# Tuning an antibody Fv against RlpA

The target was the endolytic peptidoglycan transglycosylase RlpA: MPLRHAARAALACLALAGSVPCAQAEVASWYGSGHRTANGERFAPDGLTAAHRSLPFGTRVRVTYGRRSVVVRINDRGPFIAGRAIDLSRGAARAIGLSGVGRVHLAILG

The starting antibody Fv was: VH: QVQLLQSGAELVRPGSSVKISCKASGYTLDDYFMHWVKQRPGQGLEWIGQISAFFDAAHYNGNFRDKATLTADKSSSTAYMHLSSLTSEDSAVYFCARAEGTDHPLDYWGQGTLVTVSA VL: DIQMTQSPASLSVSVGETVTITCRASENIRNALIWYQQKQGKSPQLLVYAASRLADGVPSRFSGSGSGTQYSLKINSLQSEDFGSYYCQHLGLLRFTFGAGTKLEIK

A model of the two together, with the target as the first chain:
């Protein structure tokens, strides 16, 4: 994530007094295959789960792509690719129409 | 046993087109992405694009958007690449290769298909 | 697009030697780097992903390292089956850039 984009996003959020800081543009992808997820579950490609590098397992995240949203549970680690924030299960990707790579908003629900 | 079996070599004239197949076995085509890669003789590798059979959606290297069209047939477990308006610059070996997700490593490769464009 | 500069273009080495191949990215790629091996007349095969993680079945004499813009593949105690070409690849944002390759030849 380039510093210039992060600085612009942070500046825009500071202009909105009393608001939660604006989410930076995050890039999502999806995967349809795996054996066991990092938290030990069997990967269910049609479930509503996702991989994230650092969020605690069990964290619920609303992923918004355009006008559509889905809530996923973090049960896996990754993606370990620069410029990618979250890797959705196939079921989650289908729910929001993310056929490849796309910019999303992530809202942590707890 | 994961295998990607590509169609045989093609000898074609300039201005024509070809369609290369890549038959997948040992896994479900819908669960993976299929990529295509070009290698000119004695040269390196160049990424062409990827397709998801599940979404019937393809993404291309900009250099190939007017050259290559990627399709997939889930019922025959086969991915296809159509190359149009062939020139001598298109003479190369073309590989299919799969990935577990959108931006994942290419973990299994087909044997390659030689295309020779000759006047 | 991100450019990947591989060096050297070729190397002549003997079995048992240790070899290092480098790959430089035009910008920070945050370990999104893959290494492939291609033996003469064969398809490429995955060796290393995420800069340092070995693919299944890859011998431990191979290792990947690096960060930021500079990455390396090291082969300790080269074996006769290791000769061929090696390619790095940047993998991210649907921009899949390969390096030009390094040809490893028997001396």

Numbering runs sequentially along each chain. Antibody residues carry a VH or VL label, and unlabelled residues belong to RlpA. Every structure and outcome here came from computation, and none was measured at the bench.

The site centred on a strand bearing Ser29, Trp30 and Tyr31. The VH loops met this strand, the adjoining Gly32 and Ser33, a helix carrying Arg90 and Arg94, and the loop from Leu98 to Val101. VL reached Val27, Val101 and the loop around Phe80 and Ile81.

## VH Asp31Asn

VH Asp31 began in a salt bridge with Arg90. Making it a neutral amide left predicted affinity about level, and the starting design remained the current lead. The asparagine hydrogen-bonded to Arg90 and rested against Gly32, which may have offset the lost charge pair.

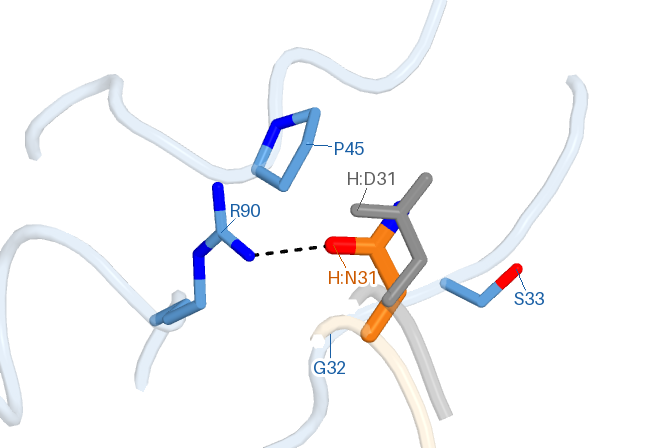
VH Asp31Asn near Gly32 and Arg90, with the old side chain gray, the new one orange and target residues blue. Each close-up shows one of several predicted models, with close polar atoms joined by dashes; only those that persist from model to model count as bonds in the text.

## VH Thr102Leu

VH Thr102, in CDR-H3, touched Ser29, Gly100 and Val101. Its backbone paired with that of Trp30, and its hydroxyl bonded to the backbones of Trp30 and Gly100. With leucine, predicted affinity fell sharply. No reliable pose emerged, perhaps because this design depended on those hydroxyl bonds.

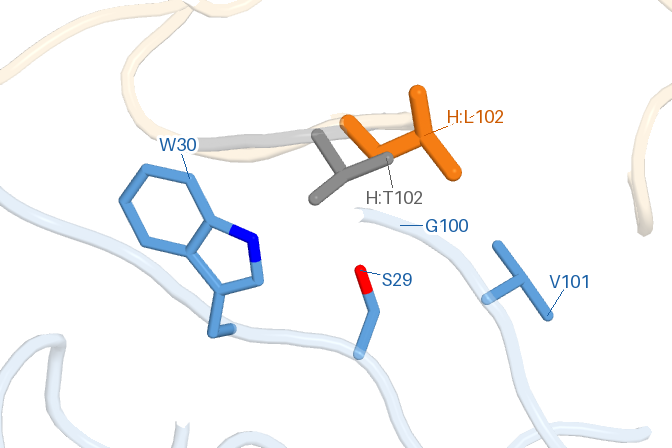
VH Thr102Leu beside Ser29, Trp30, Gly100 and Val101.

## VH Phe55Trp, VH Asp103His and VL Gly92Phe

VH Phe55 nestled among Trp30, Ala93, Arg94, Leu98 and Ser99, VH Asp103 formed a salt bridge with Arg84, and VL Gly92 grazed Ile81 and Arg84. This candidate suffered a large drop in predicted affinity and could not be placed with confidence. Added bulk or the lost salt bridge could have been responsible.

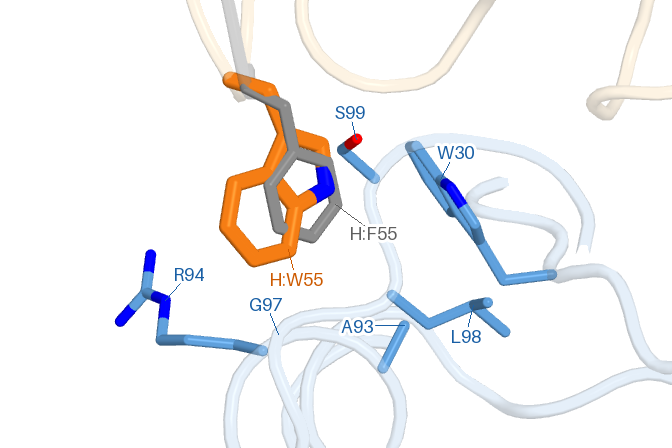
VH Phe55Trp among Trp30, Ala93, Arg94 and Ser99.

## VH Asp31Gln, VH Phe55His and VL Leu93Ile

VH Asp31 paired with Arg90, VH Phe55 sat between Trp30 and the helix, and VL Leu93 leaned on Val27. Predicted affinity fell steeply, leaving no dependable pose. A polar histidine may have suited the phenylalanine's niche poorly, though it was not tested alone.

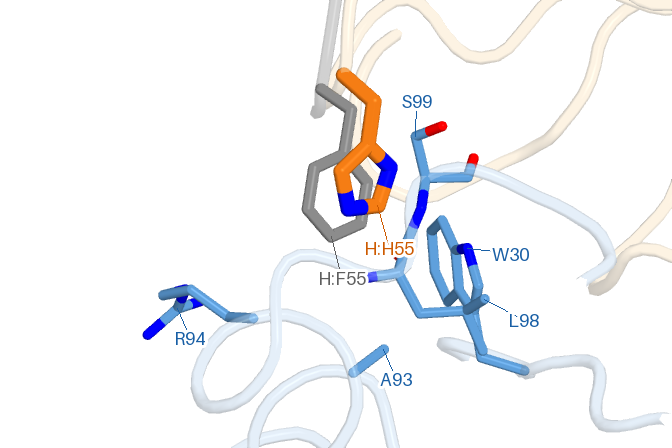
VH Phe55His with Trp30, Ala93, Arg94 and Leu98.

## VH Phe33Thr

VH Phe33, in CDR-H1, lay against Trp30. Threonine raised predicted affinity, and this candidate became the current lead. The smaller residue still touched Trp30, while VH Thr102 gained packing against Trp30 at the expense of Ser29 and Val101, and VH Asp103 reached Val101. Removing the ring probably let CDR-H3 settle differently around the tryptophan.

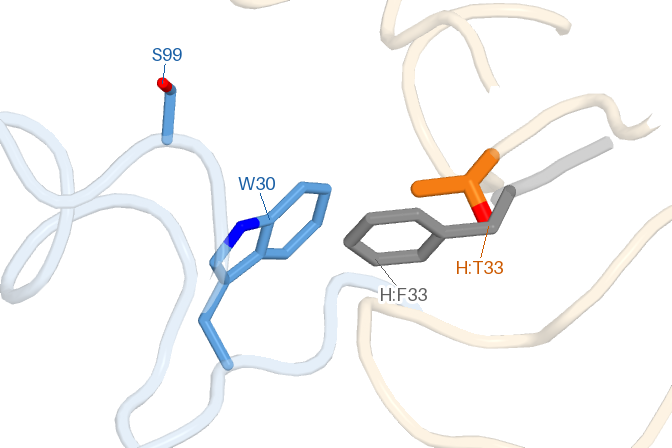
VH Phe33Thr next to Trp30 and Ser99.

## VH Thr102Met, VL Arg53Ser and VL Leu94His

VH Thr102 held Trp30 and Gly100, VL Arg53 lay against Phe80, and VL Leu94 met Val101. Together, the substitutions lowered predicted affinity. Methionine kept the backbone pairing with Trp30 and histidine still met Val101, but serine let go of Phe80, and VL Arg30 lost Ala82. A looser VL grip on that loop was a plausible cause.

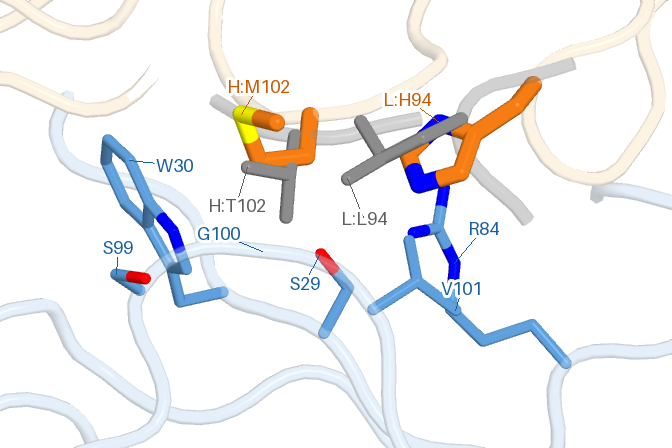
VH Thr102Met and VL Leu94His around Trp30, Arg84, Gly100 and Val101.

## VH Asp31Asn, VH Thr102Leu and VL Leu93Ile

In the current lead, VH Asp31 paired with Arg90, VH Thr102 bonded to Trp30 and Gly100, and VL Leu93 touched Val27. Predicted affinity rose, and all three substitutions were carried forward.

VH Asn31 hydrogen-bonded to Arg90 and the Ser33 backbone. VH Leu102 packed against Ser29, Trp30 and Gly100, with its backbone bonding to Trp30 and Arg84. VL Ile93 turned to Ile81, Gly83 and Val101. The same leucine had been very costly alone in the starting design, so its effect apparently depended on context, whether VH Thr33 or its companions here.

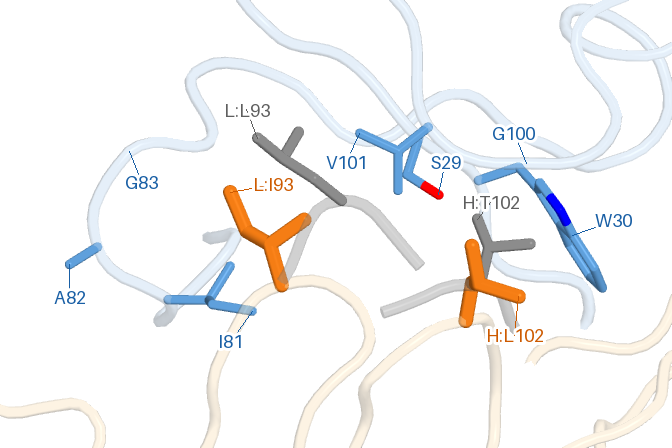
VH Thr102Leu and VL Leu93Ile with Ser29, Trp30, Ile81 and Val101.

## VH Leu102Gln, VL Ala32Asn and VL Leu91Ser

VH Leu102 covered Ser29, Trp30 and Gly100, while VL Ala32 and VL Leu91 both touched Ile81. Making all three polar sent predicted affinity far down, and the pose became uncertain. The nonpolar surfaces of Trp30 and Ile81 likely preferred hydrocarbon partners.

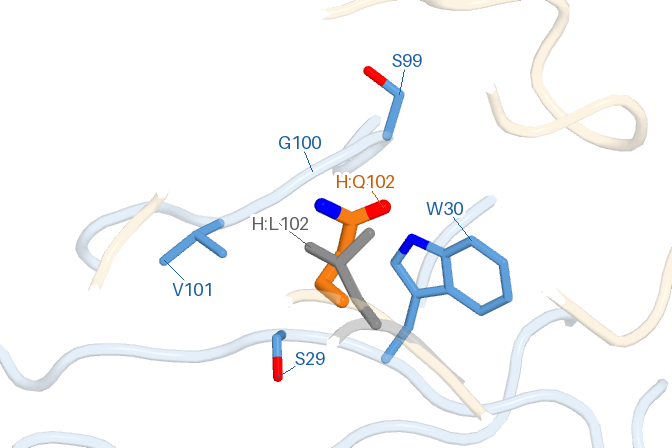
VH Leu102Gln beside Ser29, Trp30 and Gly100.

## VL Ile29Trp, VL Ala32Thr and VL Arg53Met

VL Ile29 only brushed Ala82, whereas VL Ala32 and VL Arg53 sat against Ile81 and Phe80, respectively. A heavy loss of predicted affinity followed. Larger CDR-L1 side chains may have crowded this loop, but there was no trustworthy pose to check.

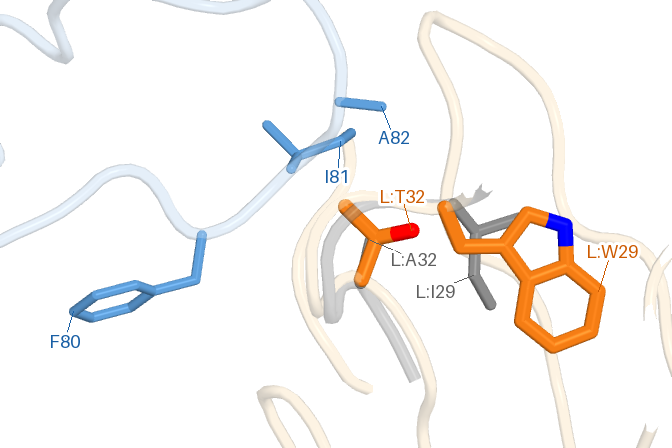
VL Ala32Thr and VL Ile29Trp facing Phe80, Ile81 and Ala82.

## VH Asn31Gln

VH Asn31 bonded to Ser33 and Arg90. Lengthening it made little difference to predicted affinity, so the current lead stayed. Glutamine made only glancing contacts, but VH Asp30 picked up a salt bridge to Arg90, possibly compensating.

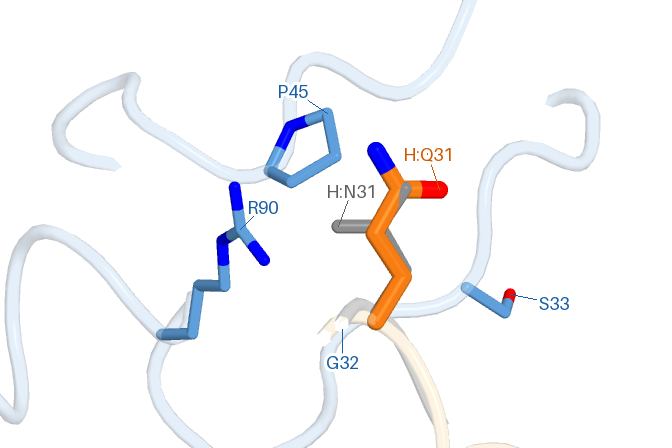
VH Asn31Gln near Gly32, Ser33, Pro45 and Arg90.

## VH Tyr32Lys, VH Phe55Tyr and VH His104Asp

VH Tyr32 hydrogen-bonded to Ser33, VH Phe55 bridged Trp30 and the helix, and VH His104 rested on Tyr31. Predicted affinity dropped a long way, and the complex had no convincing arrangement. The new charges or the added hydroxyl might have been hard to bury.

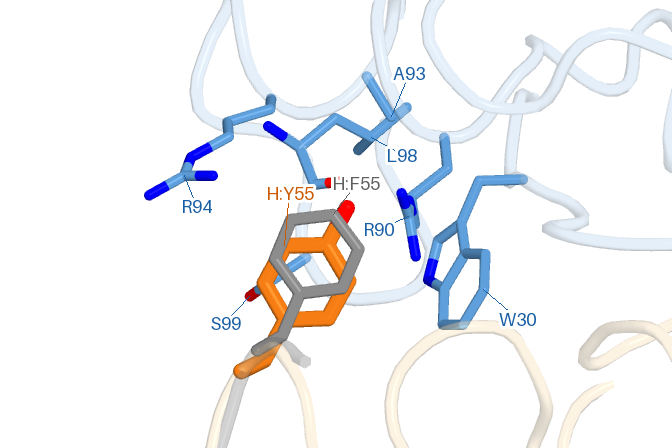
VH Phe55Tyr, overlaid on the earlier design's pose, among Trp30, Arg90, Ala93 and Arg94.

## VL Ala32Gly

The methyl group of VL Ala32 touched Ile81. Removing it reduced predicted affinity. Glycine merely skimmed Phe80, and both VH Asp103 and VL Ile93 lost Ile81, suggesting that one small side chain supported a wider cluster.

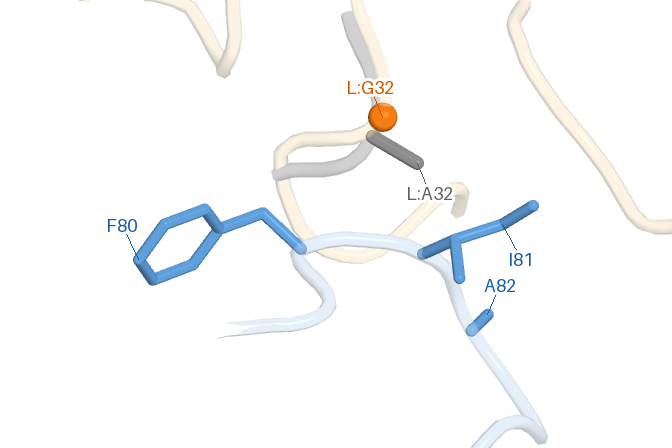
VL Ala32Gly beside Phe80, Ile81 and Ala82.

## VH His59Lys

VH His59, in CDR-H2, made only faint contact with Ser99 and Gly100. Predicted affinity fell sharply with lysine, which found no stable partner. Elsewhere, VH Leu102 lost its packing with Trp30, VL Ile93 lost Ile81, and VL Ala32 replaced VL Arg30 against Ala82. The histidine may have supported neighbouring loops, as its own contacts did not explain so large a fall.

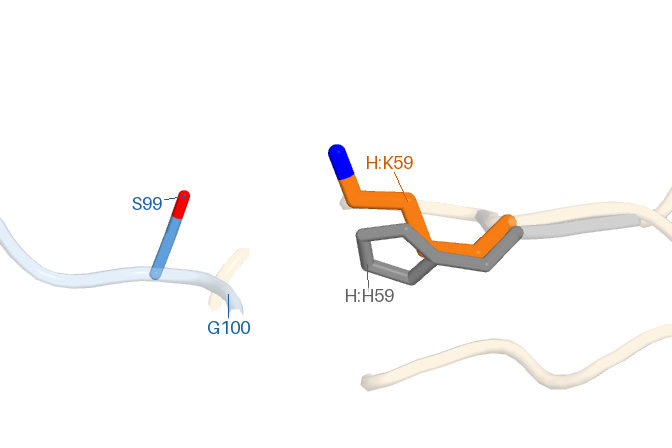
VH His59Lys near Ser99 and Gly100.

## VH Ser52Ala, VH Phe55Leu and VL Gly92Ala

VH Ser52 and VH Phe55 both met Trp30, the latter also touching the helix, and VL Gly92 lay at the edge of Ile81. The candidate came out far lower in predicted affinity, without a settled pose. Loss of the aromatic ring was one suspect, but either alanine could have contributed.

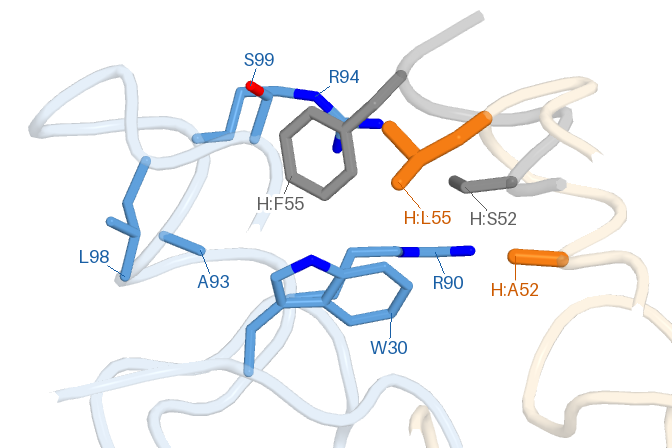
VH Phe55Leu and VH Ser52Ala with Trp30, Arg90, Ala93 and Arg94.

## VH Tyr32Ala

VH Tyr32 packed against Ser33 and hydrogen-bonded to it. Predicted affinity held roughly steady with alanine, which was not kept. It scarcely reached Trp30 and Ser33, but the VH Asn31 backbone gained another bond to Ser33. The ring appeared dispensable.

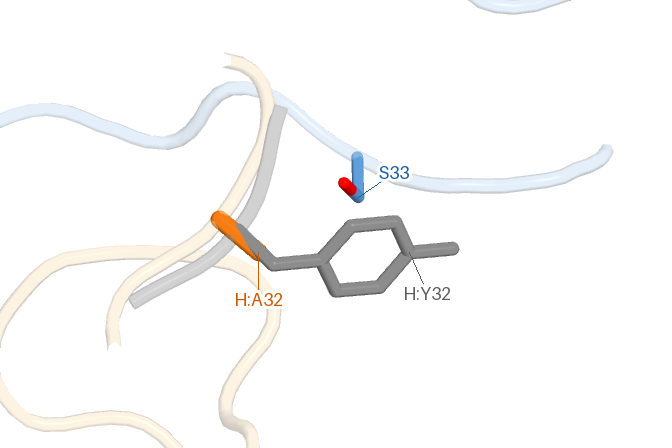
VH Tyr32Ala next to Ser33.

## VH Thr33Pro, VH Leu102Trp and VL Leu94Phe

VH Thr33 and VH Leu102 both lay against Trp30, and VL Leu94 against Val101. The result was a large fall in predicted affinity. Proline and tryptophan still touched Trp30, but phenylalanine hardly met Val101. VH Asp30 and VH Asn31 lost backbone bonds to Arg90 and Ser33, respectively. Proline may have distorted CDR-H1, or the larger rings may have shifted the fit.

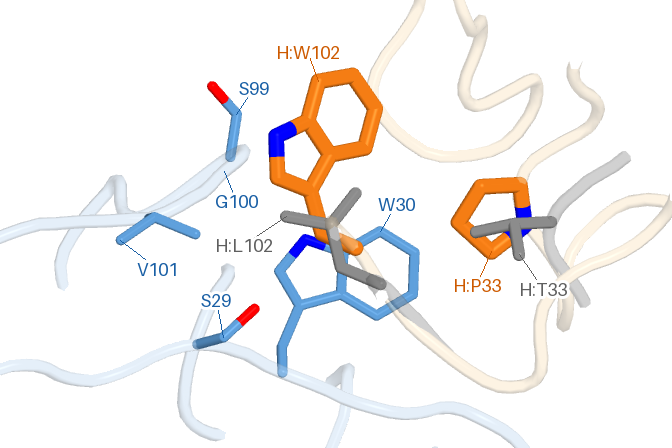
VH Leu102Trp and VH Thr33Pro around Ser29, Trp30, Gly100 and Val101.

## VH Ser52Asp

VH Ser52 sat against Trp30. Aspartate cut predicted affinity severely. It kept that contact, and VH Asp30 gained a salt bridge to Arg90, but VH Phe55 lost Arg90 and VH Tyr32 lost its bond to Ser33. Partly burying a charge beside the tryptophan was a likely penalty.

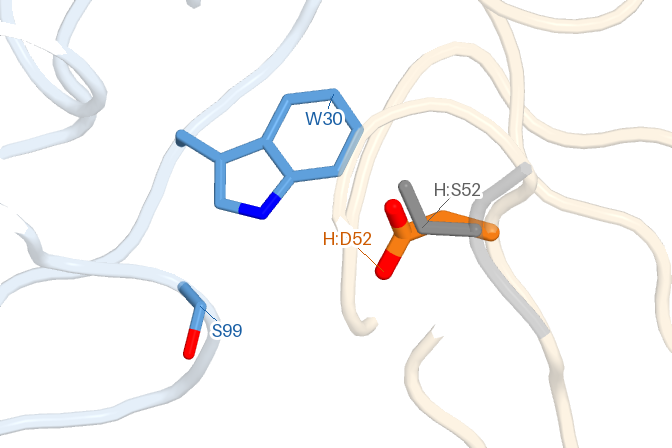
VH Ser52Asp beside Trp30 and Ser99.

## The final design

The best design combined VH Asp31Asn, VH Phe33Thr, VH Thr102Leu and VL Leu93Ile. Its predicted affinity was far above that of the start, and its interface was modelled with confidence.

Its sequence was: VH: QVQLLQSGAELVRPGSSVKISCKASGYTLDNYTMHWVKQRPGQGLEWIGQISAFFDAAHYNGNFRDKATLTADKSSSTAYMHLSSLTSEDSAVYFCARAEGLDHPLDYWGQGTLVTVSA VL: DIQMTQSPASLSVSVGETVTITCRASENIRNALIWYQQKQGKSPQLLVYAASRLADGVPSRFSGSGSGTQYSLKINSLQSEDFGSYYCQHLGILRFTFGAGTKLEIK

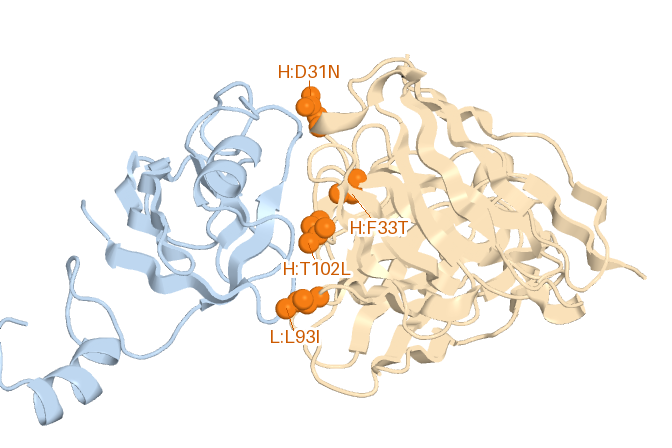
The final complex, with RlpA pale blue, the Fv pale orange and the substituted side chains as orange spheres.

## What RlpA wants from a binder

The predictions favored an uncharged, closely fitted surround for Trp30: threonine over phenylalanine at VH 33, serine at VH 52 and phenylalanine at VH 55, reaching across to the helix. Every candidate that replaced VH Phe55 fared much worse, although each carried other substitutions. VH 102 paired with the Trp30 backbone, and leucine suited it only alongside other changes.

At Phe80 and Ile81, the favored arrangement was compact nonpolar packing from VL Ala32, VL Ala50, VL Leu91 and VL Ile93, with VL Arg53 against Phe80. Nearby, VH Asp103 paired with Arg84, VH His104 met Tyr31 and VL Leu94 covered Val101. VH 31 and VH 32 were more forgiving, accepting several polar residues and alanine, respectively.

The clearest things to avoid, by these predictions, were aspartate at VH 52, lysine in place of VH His59 and glycine at VL 32. Combinations that added bulk or polarity around Trp30 and Ile81 were also disfavored.